Binder design against a Comamonas phage tail assembly chaperone-like domain-containing protein

Target sequence: MTQICITVLDEHGAPVRELSGAVDQVALNLQPGSTFIEGHAAGDWWADGVWHTKPERPSPLATWDWQTHQWVTDADAEAAAAWEHVRAQRDQLLAATDWRVVRAQEQGAPLDSAWIAYRQALRDITQQPDPHNIIWPQTPAEGSE

Starting minibinder sequence: SLSDRTVLLKLAVILRGARENAGDPGKHREYRRRFLRLAFASRGTRDPEVIAMIRKTRAYFNQ

Co-folded model of the target and the binder:
């Protein structure tokens, strides 16, 4: 009943799963063409007798390129995600001022022009060219509570 | 270098693969090649299970 622990590897040397048990049982759970090494995974891929580790992911949407062993960003996907973040923040800032709109309606008066301009600048926020360098409008000085 | 238990596992997988692909001469020859490399790399083993499994696998390929 010889016992073994192995890490099964894909075509890049990356761990797919670990298997442990009697050699005969582990063999039954392997495809005959499988690549594996003894022991647990100690890195992100195995090559040339050693474990290698990927460098830190540079952004949330970066994908790993196995041909170059480098992180690759998709510029369109990164830009879209950055704009989604900007829109979410804009929506939160608009929502924080909604009570002022309700108060003006209850009073039968127009919303103060500084708050109208602030809210319009927020609605127009996606007209700026770079989602990574947004210039947020400044909240008006207090004029009401 | 490979441990004796890793060699046992590799031999078990090679022998099963060869038997399952006996009808494919190209794949069968590849399994025989893998066996011969592994048997050579393991030629100094003192593990009776490895020795027995090498003999069994060699007997399979020699019929």
């Amino acid at each position: 009943m010889t016992q073994i622990c192995i890490t099964v590897l894909d075509e890049h040397g990356a761990p797919v799963r670990e298997l442990s048990g009697a050699v005969d049982q582990v063999a039954l759970n392997l495809q005959p063409g499988s690549t594996f090494i003894e022991g647990h995974a100690a890195g992100d891929w195995w090559a040339d007798g050693v474990w290698h580790t990927k460098p830190e992911r540079p952004s949330p949407l970066a994908t790993w390129d196995w041909q170059t062993h480098q992180w690759v960003t998709d510029a369109d996907a990164e830009a879209a995600a950055a704009w989604e973040h900007v829109r979410a923040q804009r929506d939160q800032l608009l929502a924080a001022t909604d009570w002022r709109v309700v108060r003006a309606q209850e009073q039968g008066a127009p919303l103060d022009s500084a708050w109208i301009a602030y809210r319009q600048a927020l609605r127009d926020i996606t007209q700026q060219p770079d989602p990574h360098n947004i210039i947020w409008p400044q909240t008006p000085a207090e004029g009401s509570e | 270098s490979l441990s004796d238990r890793t060699v046992l596992l590799k031999l078990a997988v090679i022998l099963r693969g060869a038997r399952e692909n006996a009808g494919d001469p190209g794949k069968h020859r590849e399994y025989r090649r893998r066996f011969l490399r592994l048997a050579f790399a393991s030629r100094g083993t003192r593990d009776p299970e490895v020795i027995a499994m090498i003999r069994k696998t060699r007997a399979y390929f020699n019929q």

All structures and effects on binding described here came from prediction, and none from laboratory measurement.

Mutant 1. When the binder took on p.Leu8Lys/p.Arg16Ile/p.Glu20Val, its predicted engagement was severely impaired relative to the incumbent, the best design so far and here the starting one. In the binder's first helix, Leu8 had rested against target Thr2 and Val23, Arg16 had hydrogen-bonded to the backbone of target Ala27, Leu28 and Leu30, and Glu20 had grazed target Pro32. The mutant could not be placed reliably. Burying a charge or losing those hydrogen bonds could each have been responsible.

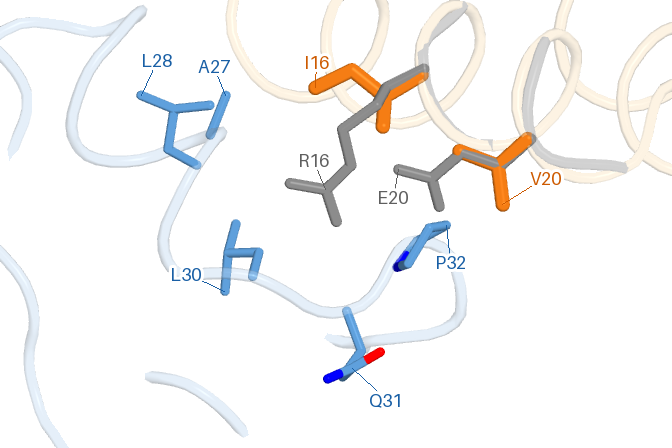
Mutations p.Arg16Ile/p.Glu20Val overlaid on the incumbent's pose near target Ala27, Leu28, Leu30 and Pro32, with old side chains gray, new ones orange and target residues blue. Throughout, dashed lines are the polar contacts of just the one model drawn; the description keeps to bonds found in a majority of the models.

Mutant 2. Following p.Ser3Asn, the target was predicted to be bound worse than by the incumbent. Ser3, in the loop before the first helix, had hydrogen-bonded to target Glu38, whereas asparagine kept no consistent contact. Binder Arg5 also shifted its packing from target Glu38 to Thr2, and binder Arg16 left target Pro32.

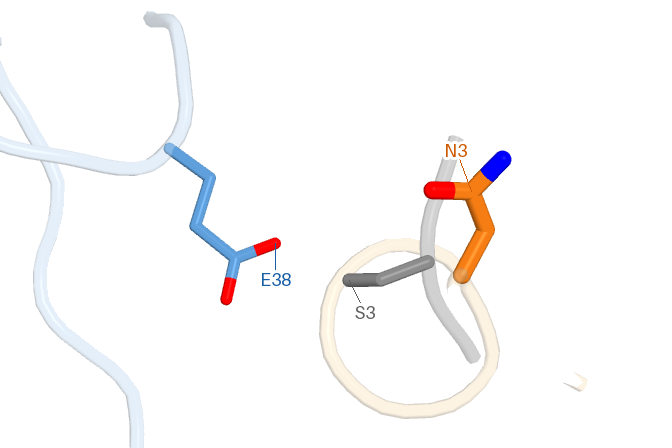
Mutation p.Ser3Asn beside target Glu38.

Mutant 3. Computationally, the binder carrying p.Ser3Lys bound less well than the incumbent. Lysine might have paired with target Glu38, but only brushed it. Both replacements of Ser3 suggested that a short, well-placed hydroxyl suited this carboxylate better than a longer side chain.

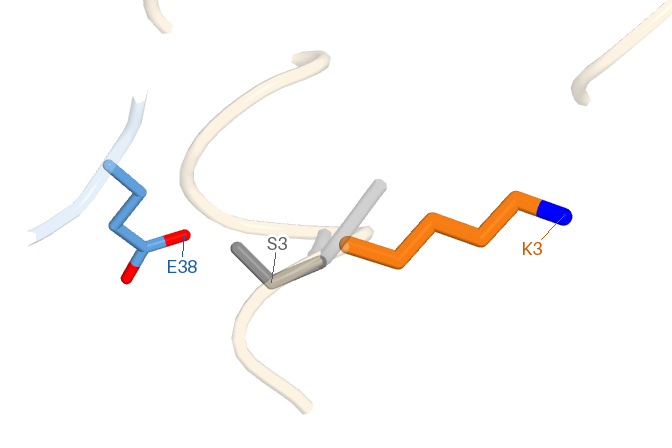
Mutation p.Ser3Lys beside target Glu38.

Mutant 4. With p.Ala12Tyr/p.Arg34His, predicted engagement was enhanced, and this mutant became the incumbent. Ala12 in the first helix had scarcely reached target Ala27, while tyrosine lay against target Met1, Val23 and Asp24. In the second helix, His34 lost the faint contact Arg34 had made with target Pro32, and binder Arg16 stopped packing there too. The ring's added contact surface was the likelier source of the gain, although neither mutation was tried alone.

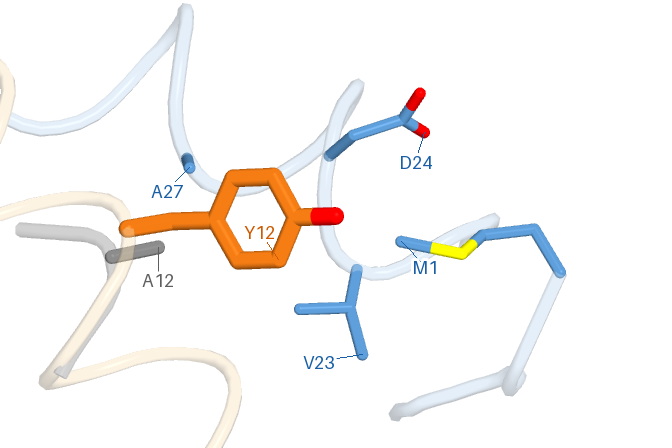
Mutation p.Ala12Tyr among target Met1, Val23, Asp24 and Ala27.

Mutant 5. After p.Tyr12Arg/p.Val13Thr/p.Tyr31Phe, modelled binding was far weaker than the incumbent's. No dependable pose emerged. The binder had traded its new ring for a charge, made Val13 polar where it met target Ala27, Leu30 and Pro32, and removed the hydroxyl from Tyr31, which lay on target Pro32. Their separate effects could not be distinguished.

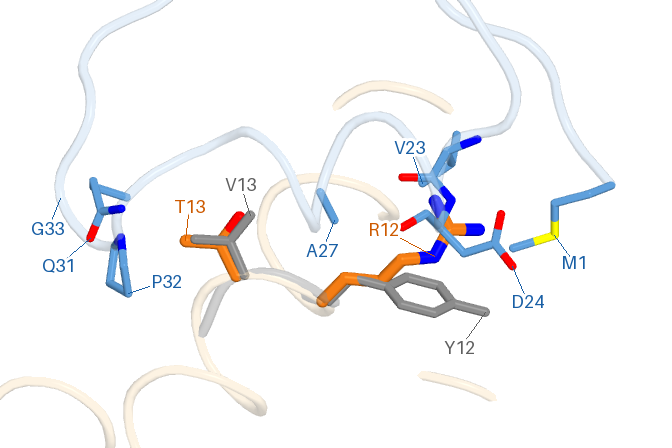
Mutations p.Tyr12Arg/p.Val13Thr overlaid on the incumbent's pose near target Val23, Asp24, Ala27 and Pro32.

Mutant 6. In the computation, the binder carrying p.Val13Phe compared very unfavorably with the incumbent. Its position on the target became uncertain. Valine had fitted against target Ala27, Leu30 and Pro32, and a phenyl ring, although also hydrophobic, was probably too large for that space.

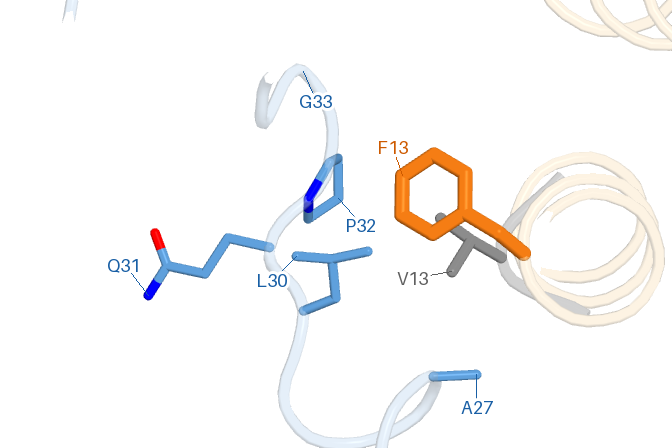
Mutation p.Val13Phe near target Ala27, Leu30 and Pro32.

Mutant 7. When the binder took on p.Val13Ala, its predicted engagement was greatly impaired. Alanine only skimmed target Ala27 and Pro32 and no longer reached Leu30. With both a larger and a smaller side chain faring badly, the site appeared to need something very close to valine's shape.

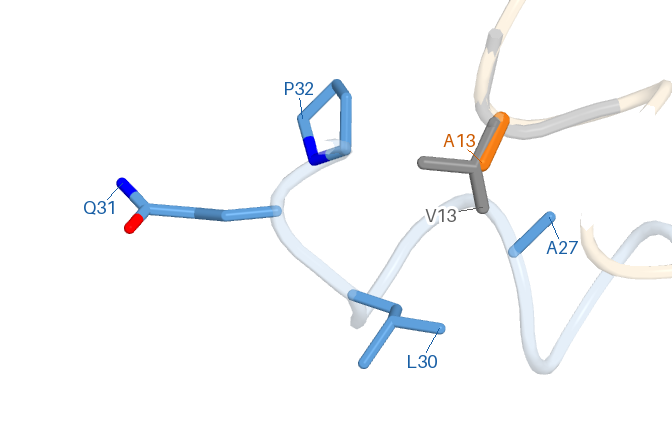
Mutation p.Val13Ala near target Ala27, Leu30 and Pro32.

Mutant 8. Following p.Tyr31Leu, the target was predicted to be bound better than by the incumbent, and the mutation was kept. Leucine, in the second helix, packed against target Pro32 as tyrosine had. The new contacts arose elsewhere, between binder Val13 and target Gln31 and between binder Arg16 and target Leu28. The smaller side chain may have let the first helix settle more closely.

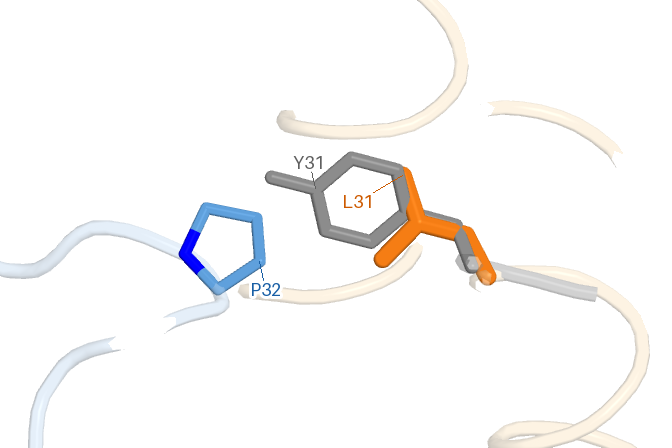
Mutation p.Tyr31Leu against target Pro32.

Mutant 9. Computationally, the binder carrying p.Leu9Tyr/p.Val13Tyr bound far less well than the incumbent. No trustworthy complex was obtained. Binder Leu9 had occupied the hydrophobic center of the site, formed by target Ile4, Ile6, Val23, Val26, Ala27, Leu30 and Phe36. Tyrosine there may have been too bulky and polar, but a ring replacing Val13 had already been damaging on its own.

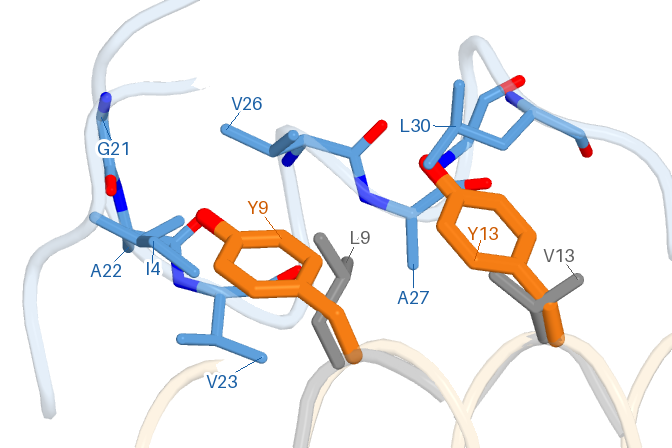
Mutations p.Leu9Tyr/p.Val13Tyr overlaid on the incumbent's pose near target Ile4, Val23, Val26, Ala27 and Leu30.

Mutant 10. With p.Arg5Tyr, predicted engagement was severely impaired. Arg5, early in the first helix, had lain along target Thr2 and Ile4 and formed a salt bridge with target Glu38. The mutant had no reliable pose, leaving it unclear whether the lost charge mattered or the rigid ring crowded the target's N-terminal segment.

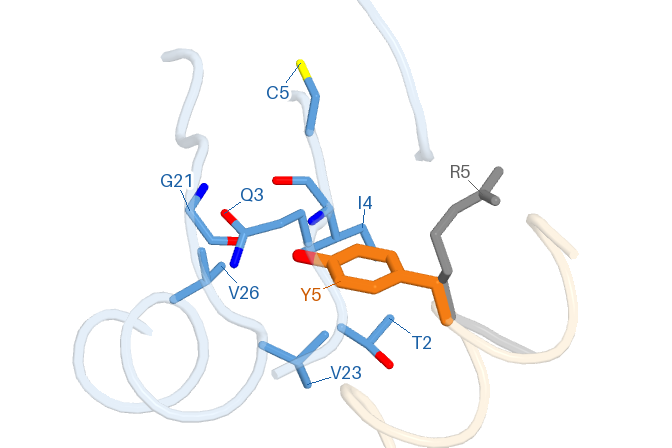
Mutation p.Arg5Tyr overlaid on the incumbent's pose near target Thr2, Gln3 and Ile4.

Mutant 11. After p.Leu9Lys/p.Arg16His/p.Gly17Ala, modelled binding fell far below the incumbent's. The binder could not be positioned with confidence. Lysine in place of Leu9 would have put a charge into the hydrophobic center, and histidine was probably too short to reproduce Arg16's hydrogen bonds to the target backbone. Binder Gly17 had only grazed target Pro32, and any effect of alanine there was obscured.

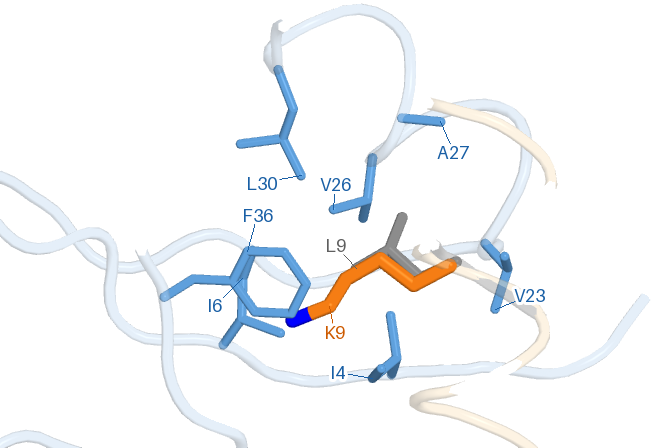
Mutation p.Leu9Lys overlaid on the incumbent's pose among target Ile4, Ile6, Val23, Val26, Leu30 and Phe36.

Mutant 12. In the computation, the binder carrying p.Tyr12Lys compared very unfavorably with the incumbent. Lysine retained tyrosine's contacts with target Val23 and Asp24 and even added a salt bridge to Asp24. However, binder Val13 lost target Gln31, and binder Arg16 stopped packing against target Leu28. An ion pair evidently did not make up for a broad ring, which may also have helped to seat the helix.

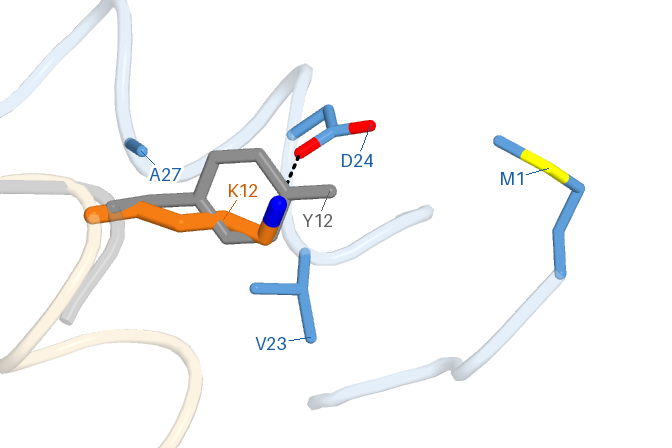
Mutation p.Tyr12Lys near target Val23 and Asp24.

Mutant 13. When the binder took on p.Lys10Phe/p.Leu31Phe, its predicted engagement was greatly impaired. Lys10 had packed against target Phe36, and Leu31 against target Pro32. The mutant adopted a different pose, with Phe10 on target Glu84, His85 and Ala88 and Phe31 just touching target His132. These contacts belonged to another site and did not explain why the original one was abandoned.

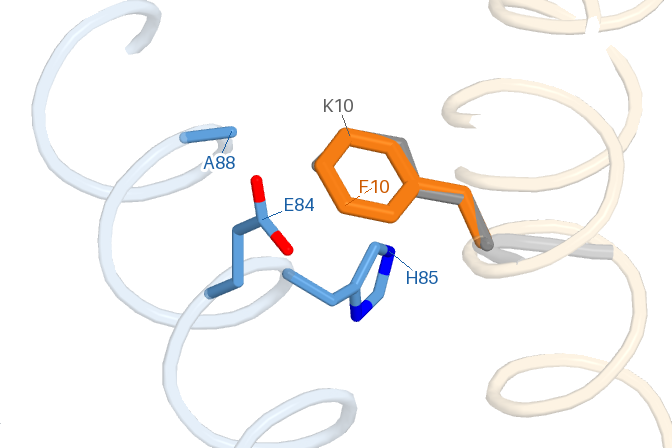
Mutation p.Lys10Phe near target Glu84, His85 and Ala88, with the incumbent overlaid on the new pose.

Mutant 14. Following p.Arg5Glu/p.Val13Ile/p.Glu49Leu, the target was predicted to be bound far worse than by the incumbent. No convincing pose remained. Glutamate replacing Arg5 may have repelled target Glu38, isoleucine enlarged the closely fitted Val13, and leucine could not form the hydrogen bond from Glu49, in the third helix, to target Thr2. Any of these could have contributed.

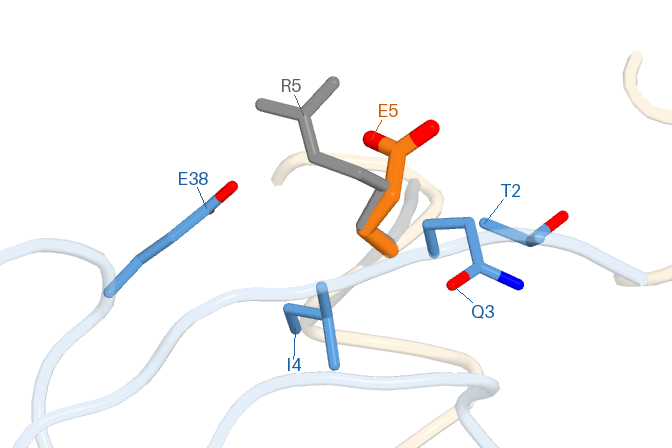
Mutation p.Arg5Glu overlaid on the incumbent's pose near target Thr2, Ile4 and Glu38.

Mutant 15. Computationally, the binder carrying p.Arg5Ala/p.Gly17Ala/p.His34Gln bound better than the incumbent and replaced it. Ala5 kept the contact with target Ile4 but gave up Thr2 and the salt bridge to Glu38. Ala17 packed against target Pro32, which glycine had hardly reached, and may also have stabilized the helix. Gln34 lightly touched the same proline, where histidine had made no lasting contact. No single mutation could be credited, but the salt bridge was dispensable in this combination, suggesting that tyrosine at binder position 5 had suffered from its bulk.

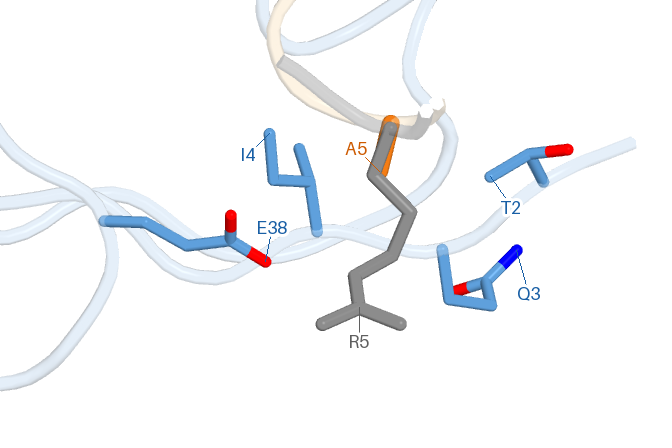
Mutation p.Arg5Ala near target Thr2, Ile4 and Glu38.

Mutant 16. With p.Leu9Phe/p.Lys10Ala/p.Arg16Ile, predicted engagement was severely impaired. Phe9 touched the same target residues as leucine, but Ala10 lost target Phe36. Ile16 packed against target Ala27 and Leu28 instead of hydrogen-bonding to the backbone of Ala27 and Leu30. Binder Ala5, Thr6 and Val13 also lost contact with target Ile4, Phe36 and Gln31, respectively. The larger ring may have lifted the helix, although the other mutations could equally have explained the decline.

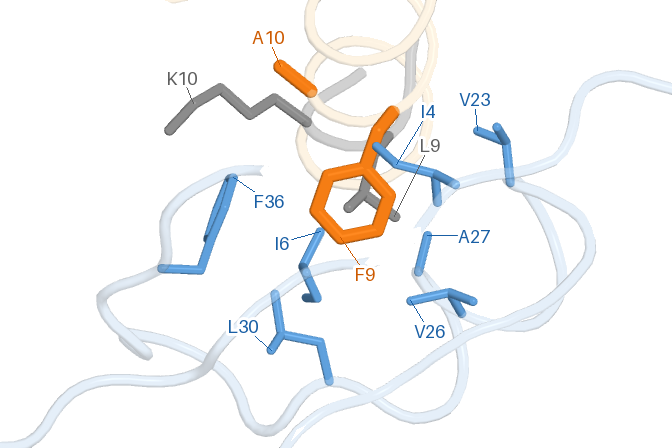
Mutations p.Leu9Phe/p.Lys10Ala near target Ile4, Ile6, Val23, Leu30 and Phe36.

Mutant 17. After p.Leu9Asn, modelled binding was far weaker than the incumbent's. The mutant lacked a credible pose. Asparagine resembles leucine in shape, but its amide would have had few hydrogen-bond partners in the target's nonpolar pocket. This single mutation pointed to hydrophobic burial of binder Leu9 as an anchor of the interface.

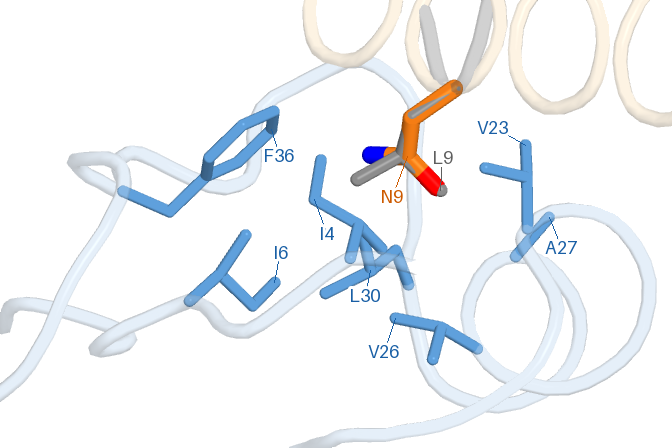
Mutation p.Leu9Asn overlaid on the incumbent's pose among target Ile4, Ile6, Val23, Val26, Leu30 and Phe36.

Mutant 18. In the computation, the binder carrying p.Arg16Lys/p.Ala17Leu compared very unfavorably with the incumbent. Lys16 kept the positive charge but merely lay against target Leu28, without arginine's backbone hydrogen bonds. Leu17 still met target Pro32, while binder Val13 lost target Leu30 and Gln31 and binder Thr6 lost target Phe36. The missing guanidinium group, the added bulk, or both may have loosened the helix.

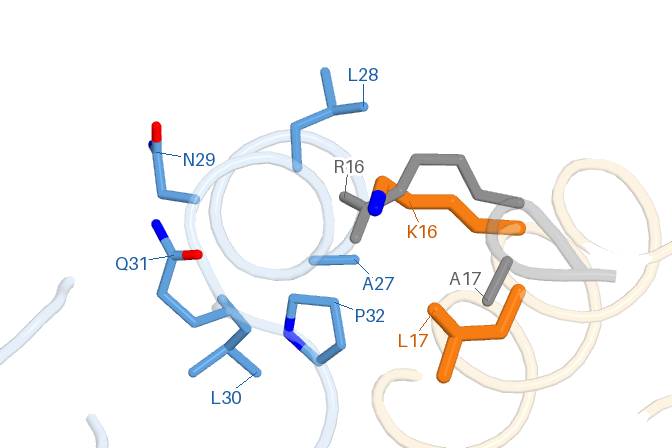
Mutations p.Arg16Lys/p.Ala17Leu along target Ala27 to Pro32.

The best design overall was mutant 15, which differed from the start by p.Arg5Ala/p.Ala12Tyr/p.Gly17Ala/p.Tyr31Leu/p.Arg34Gln. It had a confidently modelled interface and was predicted to bind far better than the starting design.

Its sequence: SLSDATVLLKLYVILRAARENAGDPGKHRELRRQFLRLAFASRGTRDPEVIAMIRKTRAYFNQ

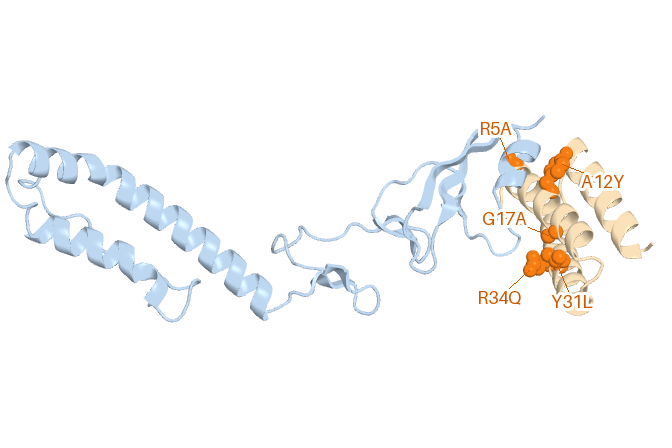
The whole final complex, with the target pale blue, the binder pale orange and side chains that differ from the start shown as orange spheres.

For this target, the predictions favored a binder whose first helix carried closely fitted nonpolar side chains. Leu9 filled the pocket lined by target Ile4, Ile6, Val23, Val26, Ala27, Leu30 and Phe36, and Val13 fitted against target Ala27 and Leu30 to Pro32. Binder Leu8 and Lys10 flanked them, on target Val23 and Phe36 respectively, and an aromatic Tyr12 covered target Val23 and Asp24. Around target Pro32, the favored binder residues were Leu31 and a small Ala17, while Ala5 sufficed against target Ile4.

At the edges, the predictions favored retaining specific hydrogen bonds: binder Ser3 and Thr6 to target Glu38, binder Arg16 to the backbone of target Ala27 and Leu30, and binder Glu49 to target Thr2. Of these, only Ser3 was changed in isolation. The predictions argued against polar residues at binder position 9, any change of size at 13, tyrosine at 5, and trading a well-fitted side chain at 3 or 12 for lysine near a target carboxylate.